Researcher: A phenylalanine among helical leucines marks the site on our target, a FAS1 domain-containing protein.

The target sequence is MDIVDTAVSAGNFTTLVAAVKAADLVETLKGAGPFTVFAPTDAAFEALPAGTIDDLLKPENKAKLASILTYHVVAGKVMSTDLSDGMTPDTVNGETITIKTEGGVTINGTTVSTADIEADNGVIHVVDAVLMPKG

The starting minibinder is SPKIKIDFSGLKSSKDFFIFFAGLLLGEILAELSGDKEAEELYKNMEEQFYKAYDEYKKRKKKKNQ

The two are predicted to dock like this:
């Protein structure tokens, strides 16, 4: 399963998968990668203020949302065993994240609750809050 | 005109719409990075359908909460 299929198996994007399959885009996305995605839980998204979600869905804020989303993506396959305390890998956004491994894995202080969910084109690590770039 | 019609009936909260759009926008960005202009245009068309559906959802939610 690729990253998209894995997200669908978690039940978050069922309508998106139908749209992607109808568009015949699966083959295009299979050529991309590998990527590492830090995916927030449903509870992490629910913790966002309702006004924040509405603001990010405004068309004029599309670039801001894209910046946030790509901050959750690192090029390459990064397993938890590849992590060192204090490392600062670049994200697709261009900003770095700071990883700590003492007492559990955190990213900018946000806990990784489930690591190393493998997909065909990358790895998913589940985080308990939305990662916010400084901008 | 888009050839693909997206069914948004499964999206029942602002969170559902946000997660759907996050996936859609990420797919658009990956299509751009791949250099696949046809995929990029298709994702942009789906984005237009999304904004219409989300606006309709907001109107229905506002009515229900009055």
């Amino acid at each position: 399963m690729d990253i998209v299929d894995t997200a669908v198996s978690a039940g978050n994007f069922t309508t998106l998968v139908a749209a992607v399959k109808a568009a015949d885009l699966v083959e295009t996305l299979k050529g991309a990668g590998p990527f590492t995605v830090f995916a927030p839980t449903d509870a992490a998204f629910e913790a966002l203020p309702a006004g924040t979600i509405d603001d990010l869905l405004k068309p004029e804020n599309k670039a801001k949302l894209a910046s946030i989303l790509t901050y959750h993506v690192v090029a390459g396959k990064v397993m938890s065993t590849d992590l060192s305390d204090g490392m600062t890998p670049d994200t697709v956004n261009g900003e770095t994240i700071t990883i700590k491994t003492e007492g559990g894995v955190t990213i900018n202080g946000t806990t990784v609750s489930t690591a190393d969910i493998e997909a065909d084109n990358g790895v998913i690590h589940v985080v308990d809050a939305v990662l916010m770039p400084k901008g | 005109s888009p050839k693909i019609k997206i069914d948004f009936s499964g999206l029942k909260s602002s969170k559902d719409f946000f997660i759907f759009f996050a996936g859609l926008l990420l797919g658009e960005i990956l299509a751009e990075l791949s250099g696949d202009k046809e995929a990029e245009e298709l994702y942009k068309n789906m984005e237009e359908q999304f904004y219409k559906a989300y606006d309709e959802y907001k109107k229905r939610k506002k009515k229900k909460n009055q």

How do they meet?

Modeller: All structures and outcomes here come from computation, not from affinity measurements. The binder's first helix lies against that phenylalanine, F45, and target L57, L65 and L69. Its second helix reaches target P59 and K62.

Researcher: What does F18I/L24F/Y51R do?

Modeller: It is predicted to weaken binding, and has no reliable placement. Binder F18 originally nestles among target F45, I53, L56, L57 and L65, while binder Y51 rests on target P59 and binder L24 lacks a steady partner. Losing either ring could matter.

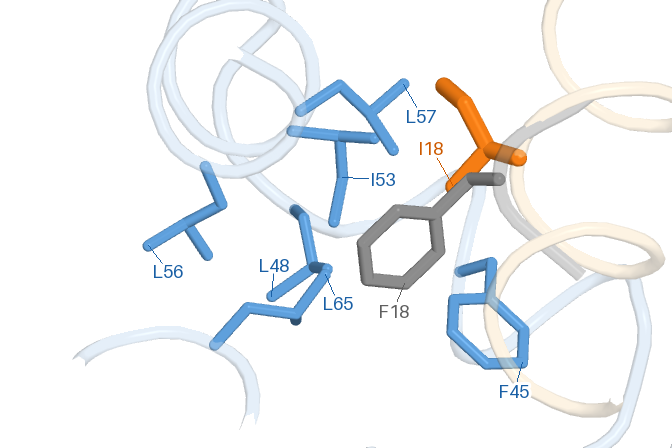
Binder F18I near target F45, I53 and L57, with the old side chain gray, the new one orange and target residues blue. Dashes in these pictures mark polar contacts in a single prediction; the text goes by what most predictions agree on, which may be fewer bonds.

Researcher: And I4L/I19M?

Modeller: Predicted affinity is essentially unchanged. Binder M19 keeps the contact with target F45 and adds T15, while L4, in a binder loop, only grazes the target. The start remains the running best.

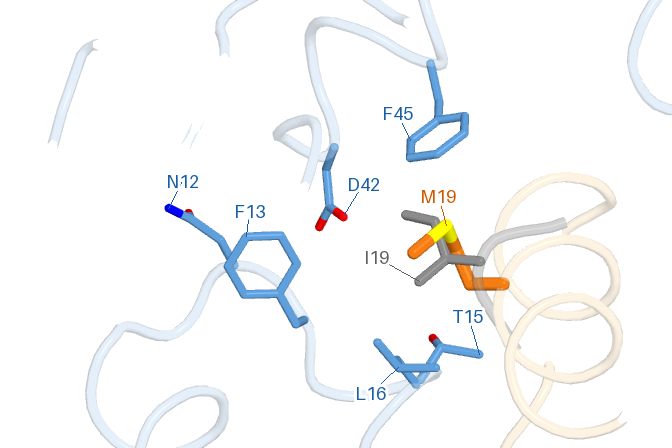
Binder I19M beside target T15 and F45.

Researcher: What about I4M/F18V/E28R?

Modeller: Predicted affinity decreases, and the pose is uncertain. Valine offers less hydrophobic bulk than binder F18, and arginine puts a positive charge where binder E28 forms a salt bridge with target K62. Either could contribute.

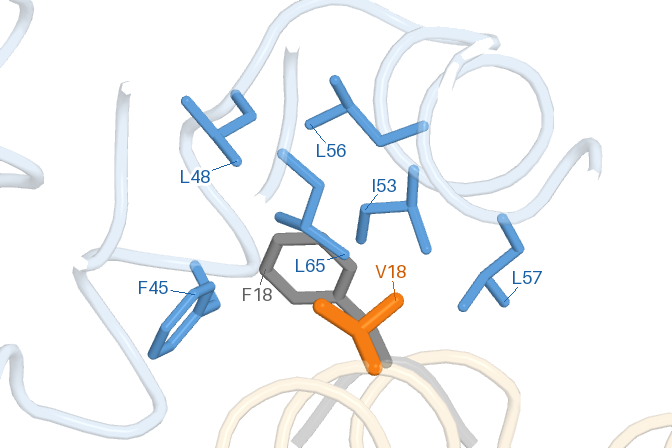
Binder F18V among target F45, L56 and L65.

Researcher: How does F21N/A22T/L26A fare?

Modeller: It scores below the running best, with no dependable pose. In the start, binder F21 meets target L57 and L65, binder A22 meets target L69, and binder L26 meets target V73. Making this helix face smaller and more polar probably suits those greasy partners poorly.

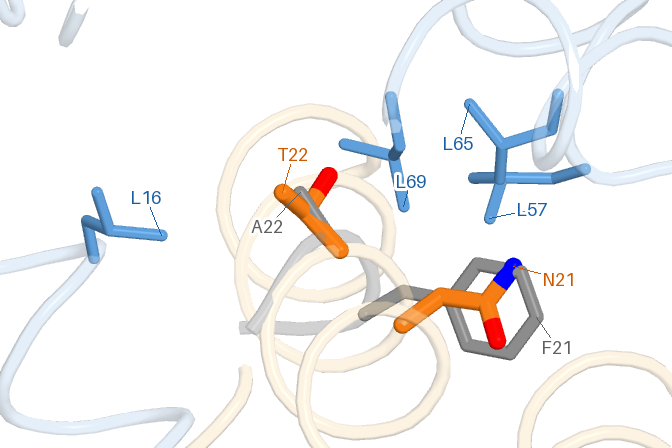
Binder F21N/A22T near target L57, L65 and L69.

Researcher: And A22P/M46N?

Modeller: This variant is predicted to be severely damaging, and its placement is unresolved. Binder M46 has no steady target contact, whereas A22 sits within the main binding helix. Proline may disrupt that helix, though its effect is not isolated.

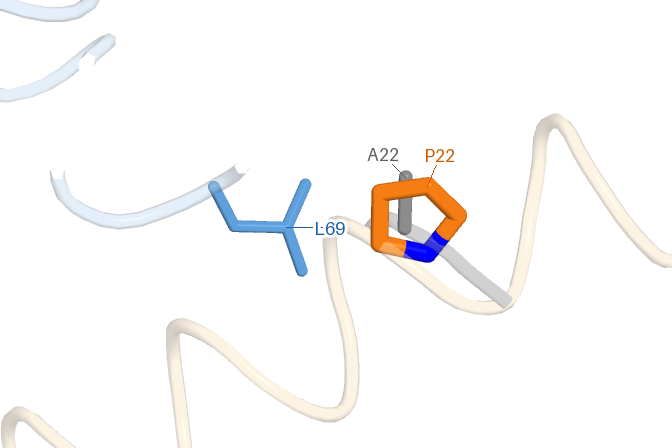
Binder A22P beside target L69.

Researcher: What happens with I4W/D36T?

Modeller: Both loop swaps together are predicted to be tolerated, without a gain. Binder W4 leans on target L25 and binder T36 brushes target L29, but neither is carried forward.

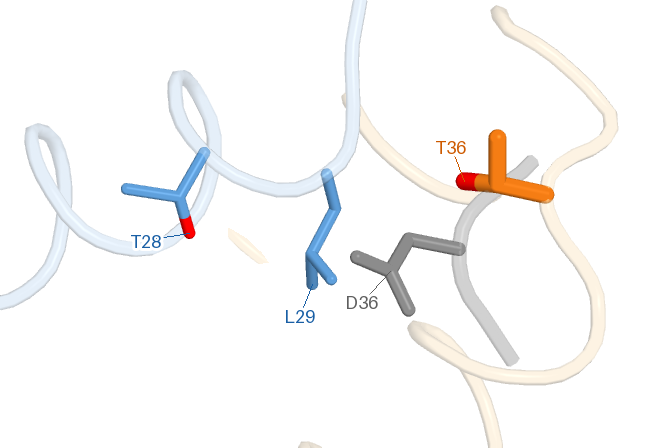
Binder D36T near target T28 and L29.

Researcher: What about I29Y/Y51F?

Modeller: The pair is predicted to weaken binding. Tyrosine may be too bulky where binder I29 fits against target A66 and T70, and binder Y51 loses its hydroxyl. Without a trustworthy pose, the cause stays open.

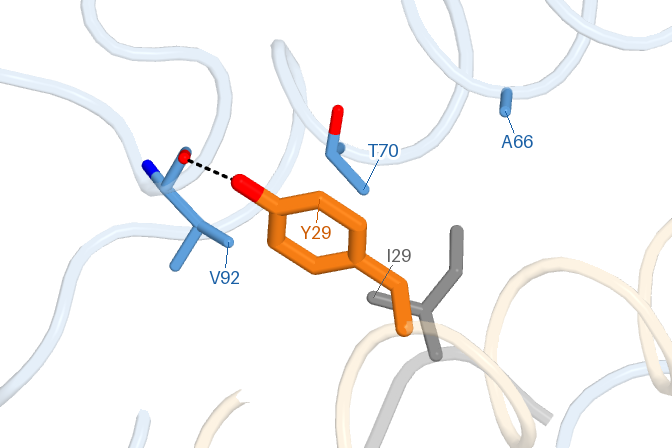
Binder I29Y near target A66, T70 and V92.

Researcher: And G23Q/D36N?

Modeller: Predicted affinity increases, making this the running best. Binder Q23 lightly touches target L16 and D42, and binder N36 skims target L25, V26 and T28. Binder K15 trades its salt bridge with target E46 for a hydrogen bond to that residue's backbone, and binder A22 switches from target L69 to F45. These exchanges offer no clear explanation, though replacing glycine may steady the helix.

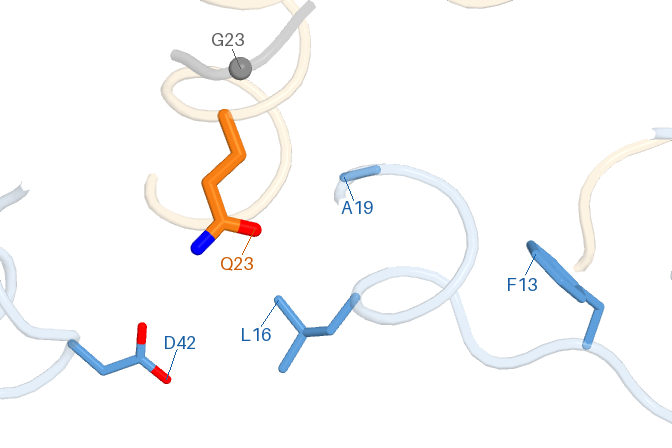
Binder G23Q near target L16 and D42.

Researcher: What does E28Y/L42M do on that background?

Modeller: Predicted affinity decreases sharply. Binder Y28 loses the salt bridge to target K62 and finds no steady replacement, while binder M42 keeps target L25 and adds A23. Binder I19 and A22 also lose packing. The missing charge pair is a plausible cause.

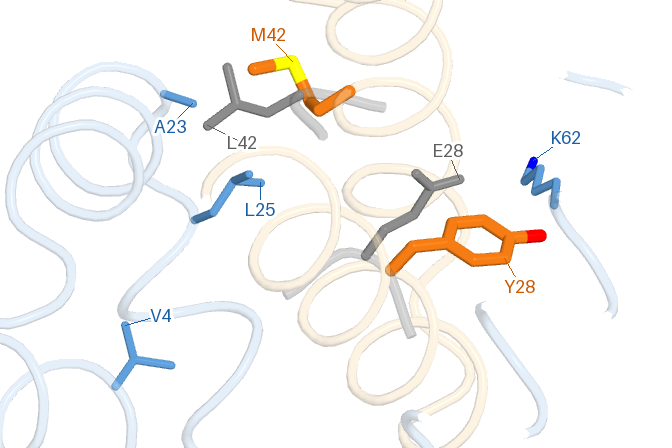
Binder E28Y/L42M with target K62, A23 and L25.

Researcher: How about F21L/A22V/L30F?

Modeller: This is predicted to strengthen binding and becomes the running best. Binder L21 retains target L57 and L65, and binder V22 retains target F45. Binder F30 extends beyond target F35 to V37 and V73. Fuller hydrophobic packing may help, but the credit cannot be divided.

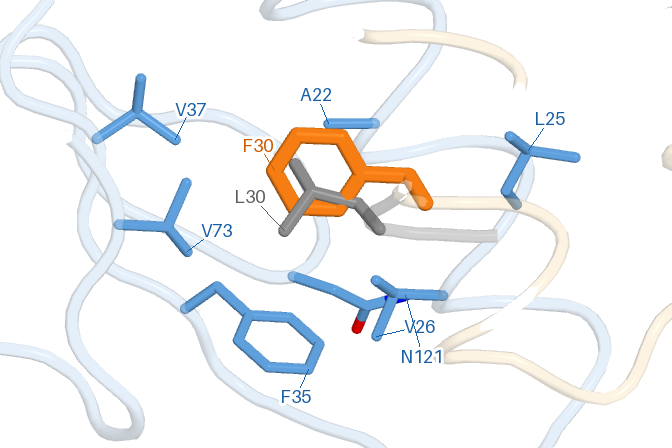
Binder L30F beside target F35, V37 and V73.

Researcher: And L11R/F30G?

Modeller: It scores far below the running best. Binder position 11 has no steady partner either way, but G30 gives up the ring's packing on the target strands, and the binder shifts. Glycine probably leaves a gap and may loosen the helix.

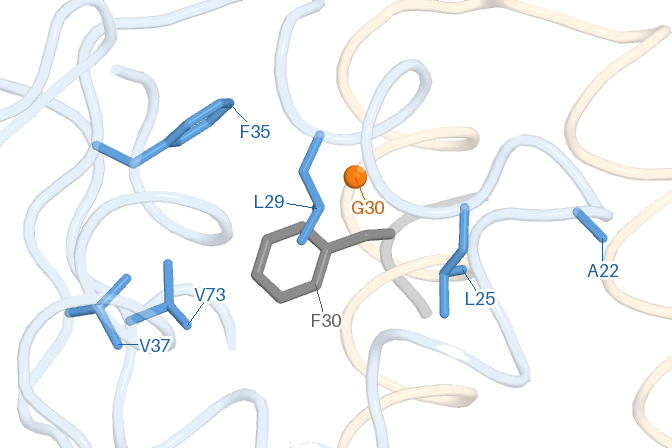
Binder F30G near target F35, V37 and V73.

Researcher: What comes of Q23S/I29H/Y43D?

Modeller: It is predicted to weaken binding greatly. Binder S23 makes only glancing contacts, binder H29 exchanges target L69 for V92, and binder D43 loses a light touch on target L25. The pose moves too. Added polarity beside these leucines may be unfavorable.

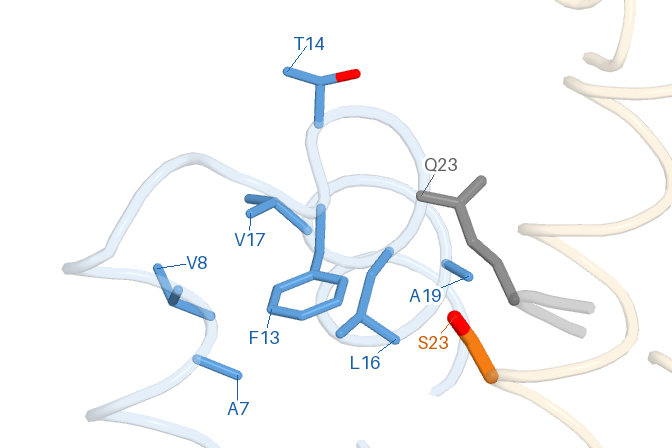
Binder Q23S near target F13, L16 and A19.

Researcher: And F30L/S34A?

Modeller: It scores about level with the running best, which stays. Binder L30 settles on target L29 instead of the strands, binder A34 makes only faint contacts, and binder L33 gains target V92. A ring at binder position 30 therefore seems dispensable, at least alongside A34.

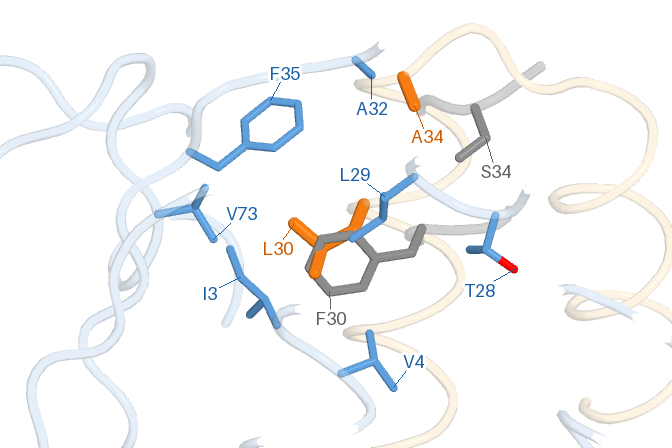
Binder F30L/S34A near target T28, L29 and F35.

Researcher: What about G35V/Y51Q?

Modeller: Predicted affinity decreases steeply, and no reliable pose emerges. Glutamine removes the binder ring resting on target P59, while valine may strain the loop at binder G35. The two effects cannot be separated.

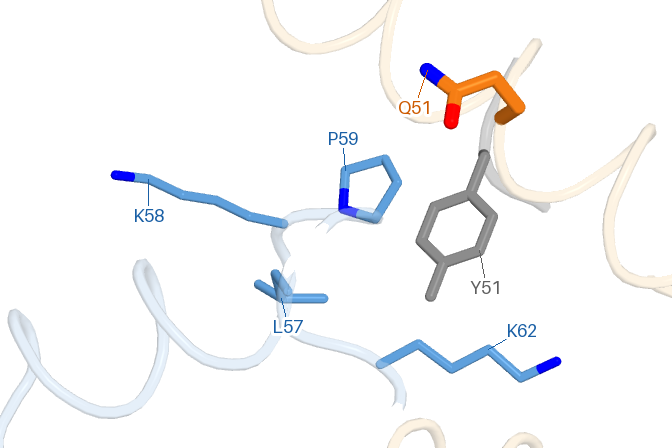
Binder Y51Q, laid onto the earlier design's pose, near target P59 and K62.

Researcher: How does Q23Y/Y54D do?

Modeller: It is predicted to be damaging. Binder Y23 hydrogen-bonds to the backbone of target A7 and lies against target V8, F13 and L16. However, binder D54 scarcely reaches target L57, which the tyrosine covered, and binder K15 and F18 lose some packing. Those losses may outweigh the gains.

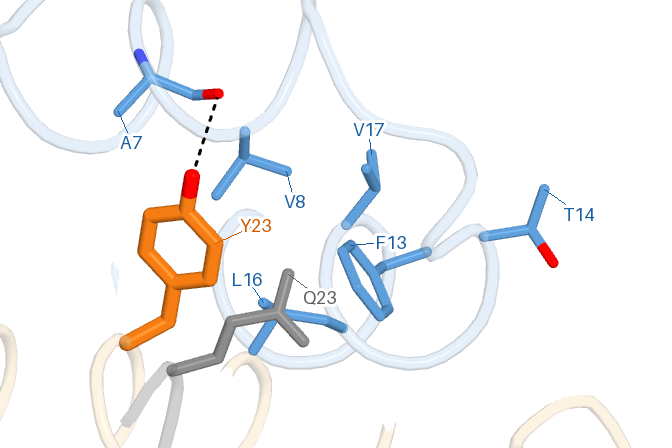
Binder Q23Y among target A7, V8, F13 and L16.

Researcher: And I4E/S34A?

Modeller: The pair is predicted to be advantageous and is carried forward. Binder A34 sits against target T28, where serine only grazed nearby residues, and binder L42 gains target A23. Binder position 4 still lacks a steady partner. Alanine may favor the helix, but S34A brought no net gain alongside F30L, so it cannot take sole credit.

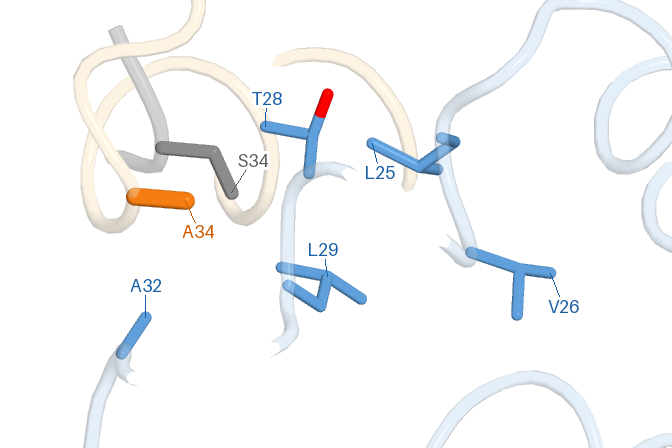
Binder S34A near target T28, L29 and A32.

Researcher: Which design is best overall?

Modeller: The one carrying I4E/F21L/A22V/G23Q/L30F/S34A/D36N, which scores far above the start and has a confidently modelled interface.

Its sequence is SPKEKIDFSGLKSSKDFFIFLVQLLLGEIFAELAGNKEAEELYKNMEEQFYKAYDEYKKRKKKKNQ

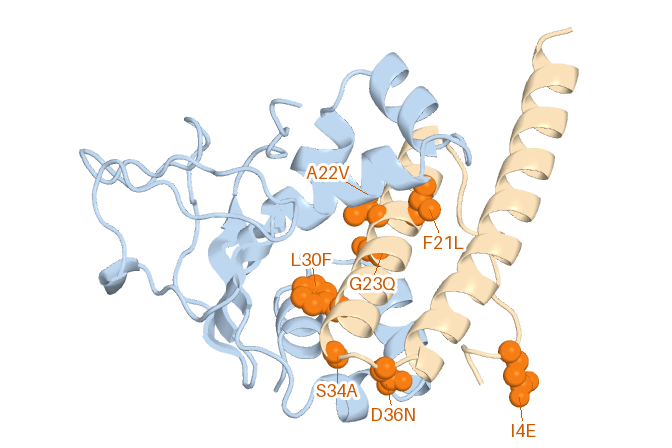
The whole final complex, with the target pale blue, the binder pale orange and side chains differing from the start as orange spheres.

Researcher: What does this target want from a binder?

Modeller: The predictions favor a hydrophobic helix face. Binder F18 fills the patch around target F45, binder L21, V22, L25, L26 and I29 line the target's helical leucines, and phenylalanine or leucine suits binder position 30. At the edges, they favor binder E28 pairing with target K62, and binder Y51 and Y54 covering target P59 and L57, with binder Q23 and A34 retained.

Because the swaps came in groups, individual preferences are inferences. The predictions argue against shrinking binder F18, removing the acid at position 28, replacing those tyrosines with nonaromatic polar residues, or putting proline, glycine or polar side chains into the hydrophobic face.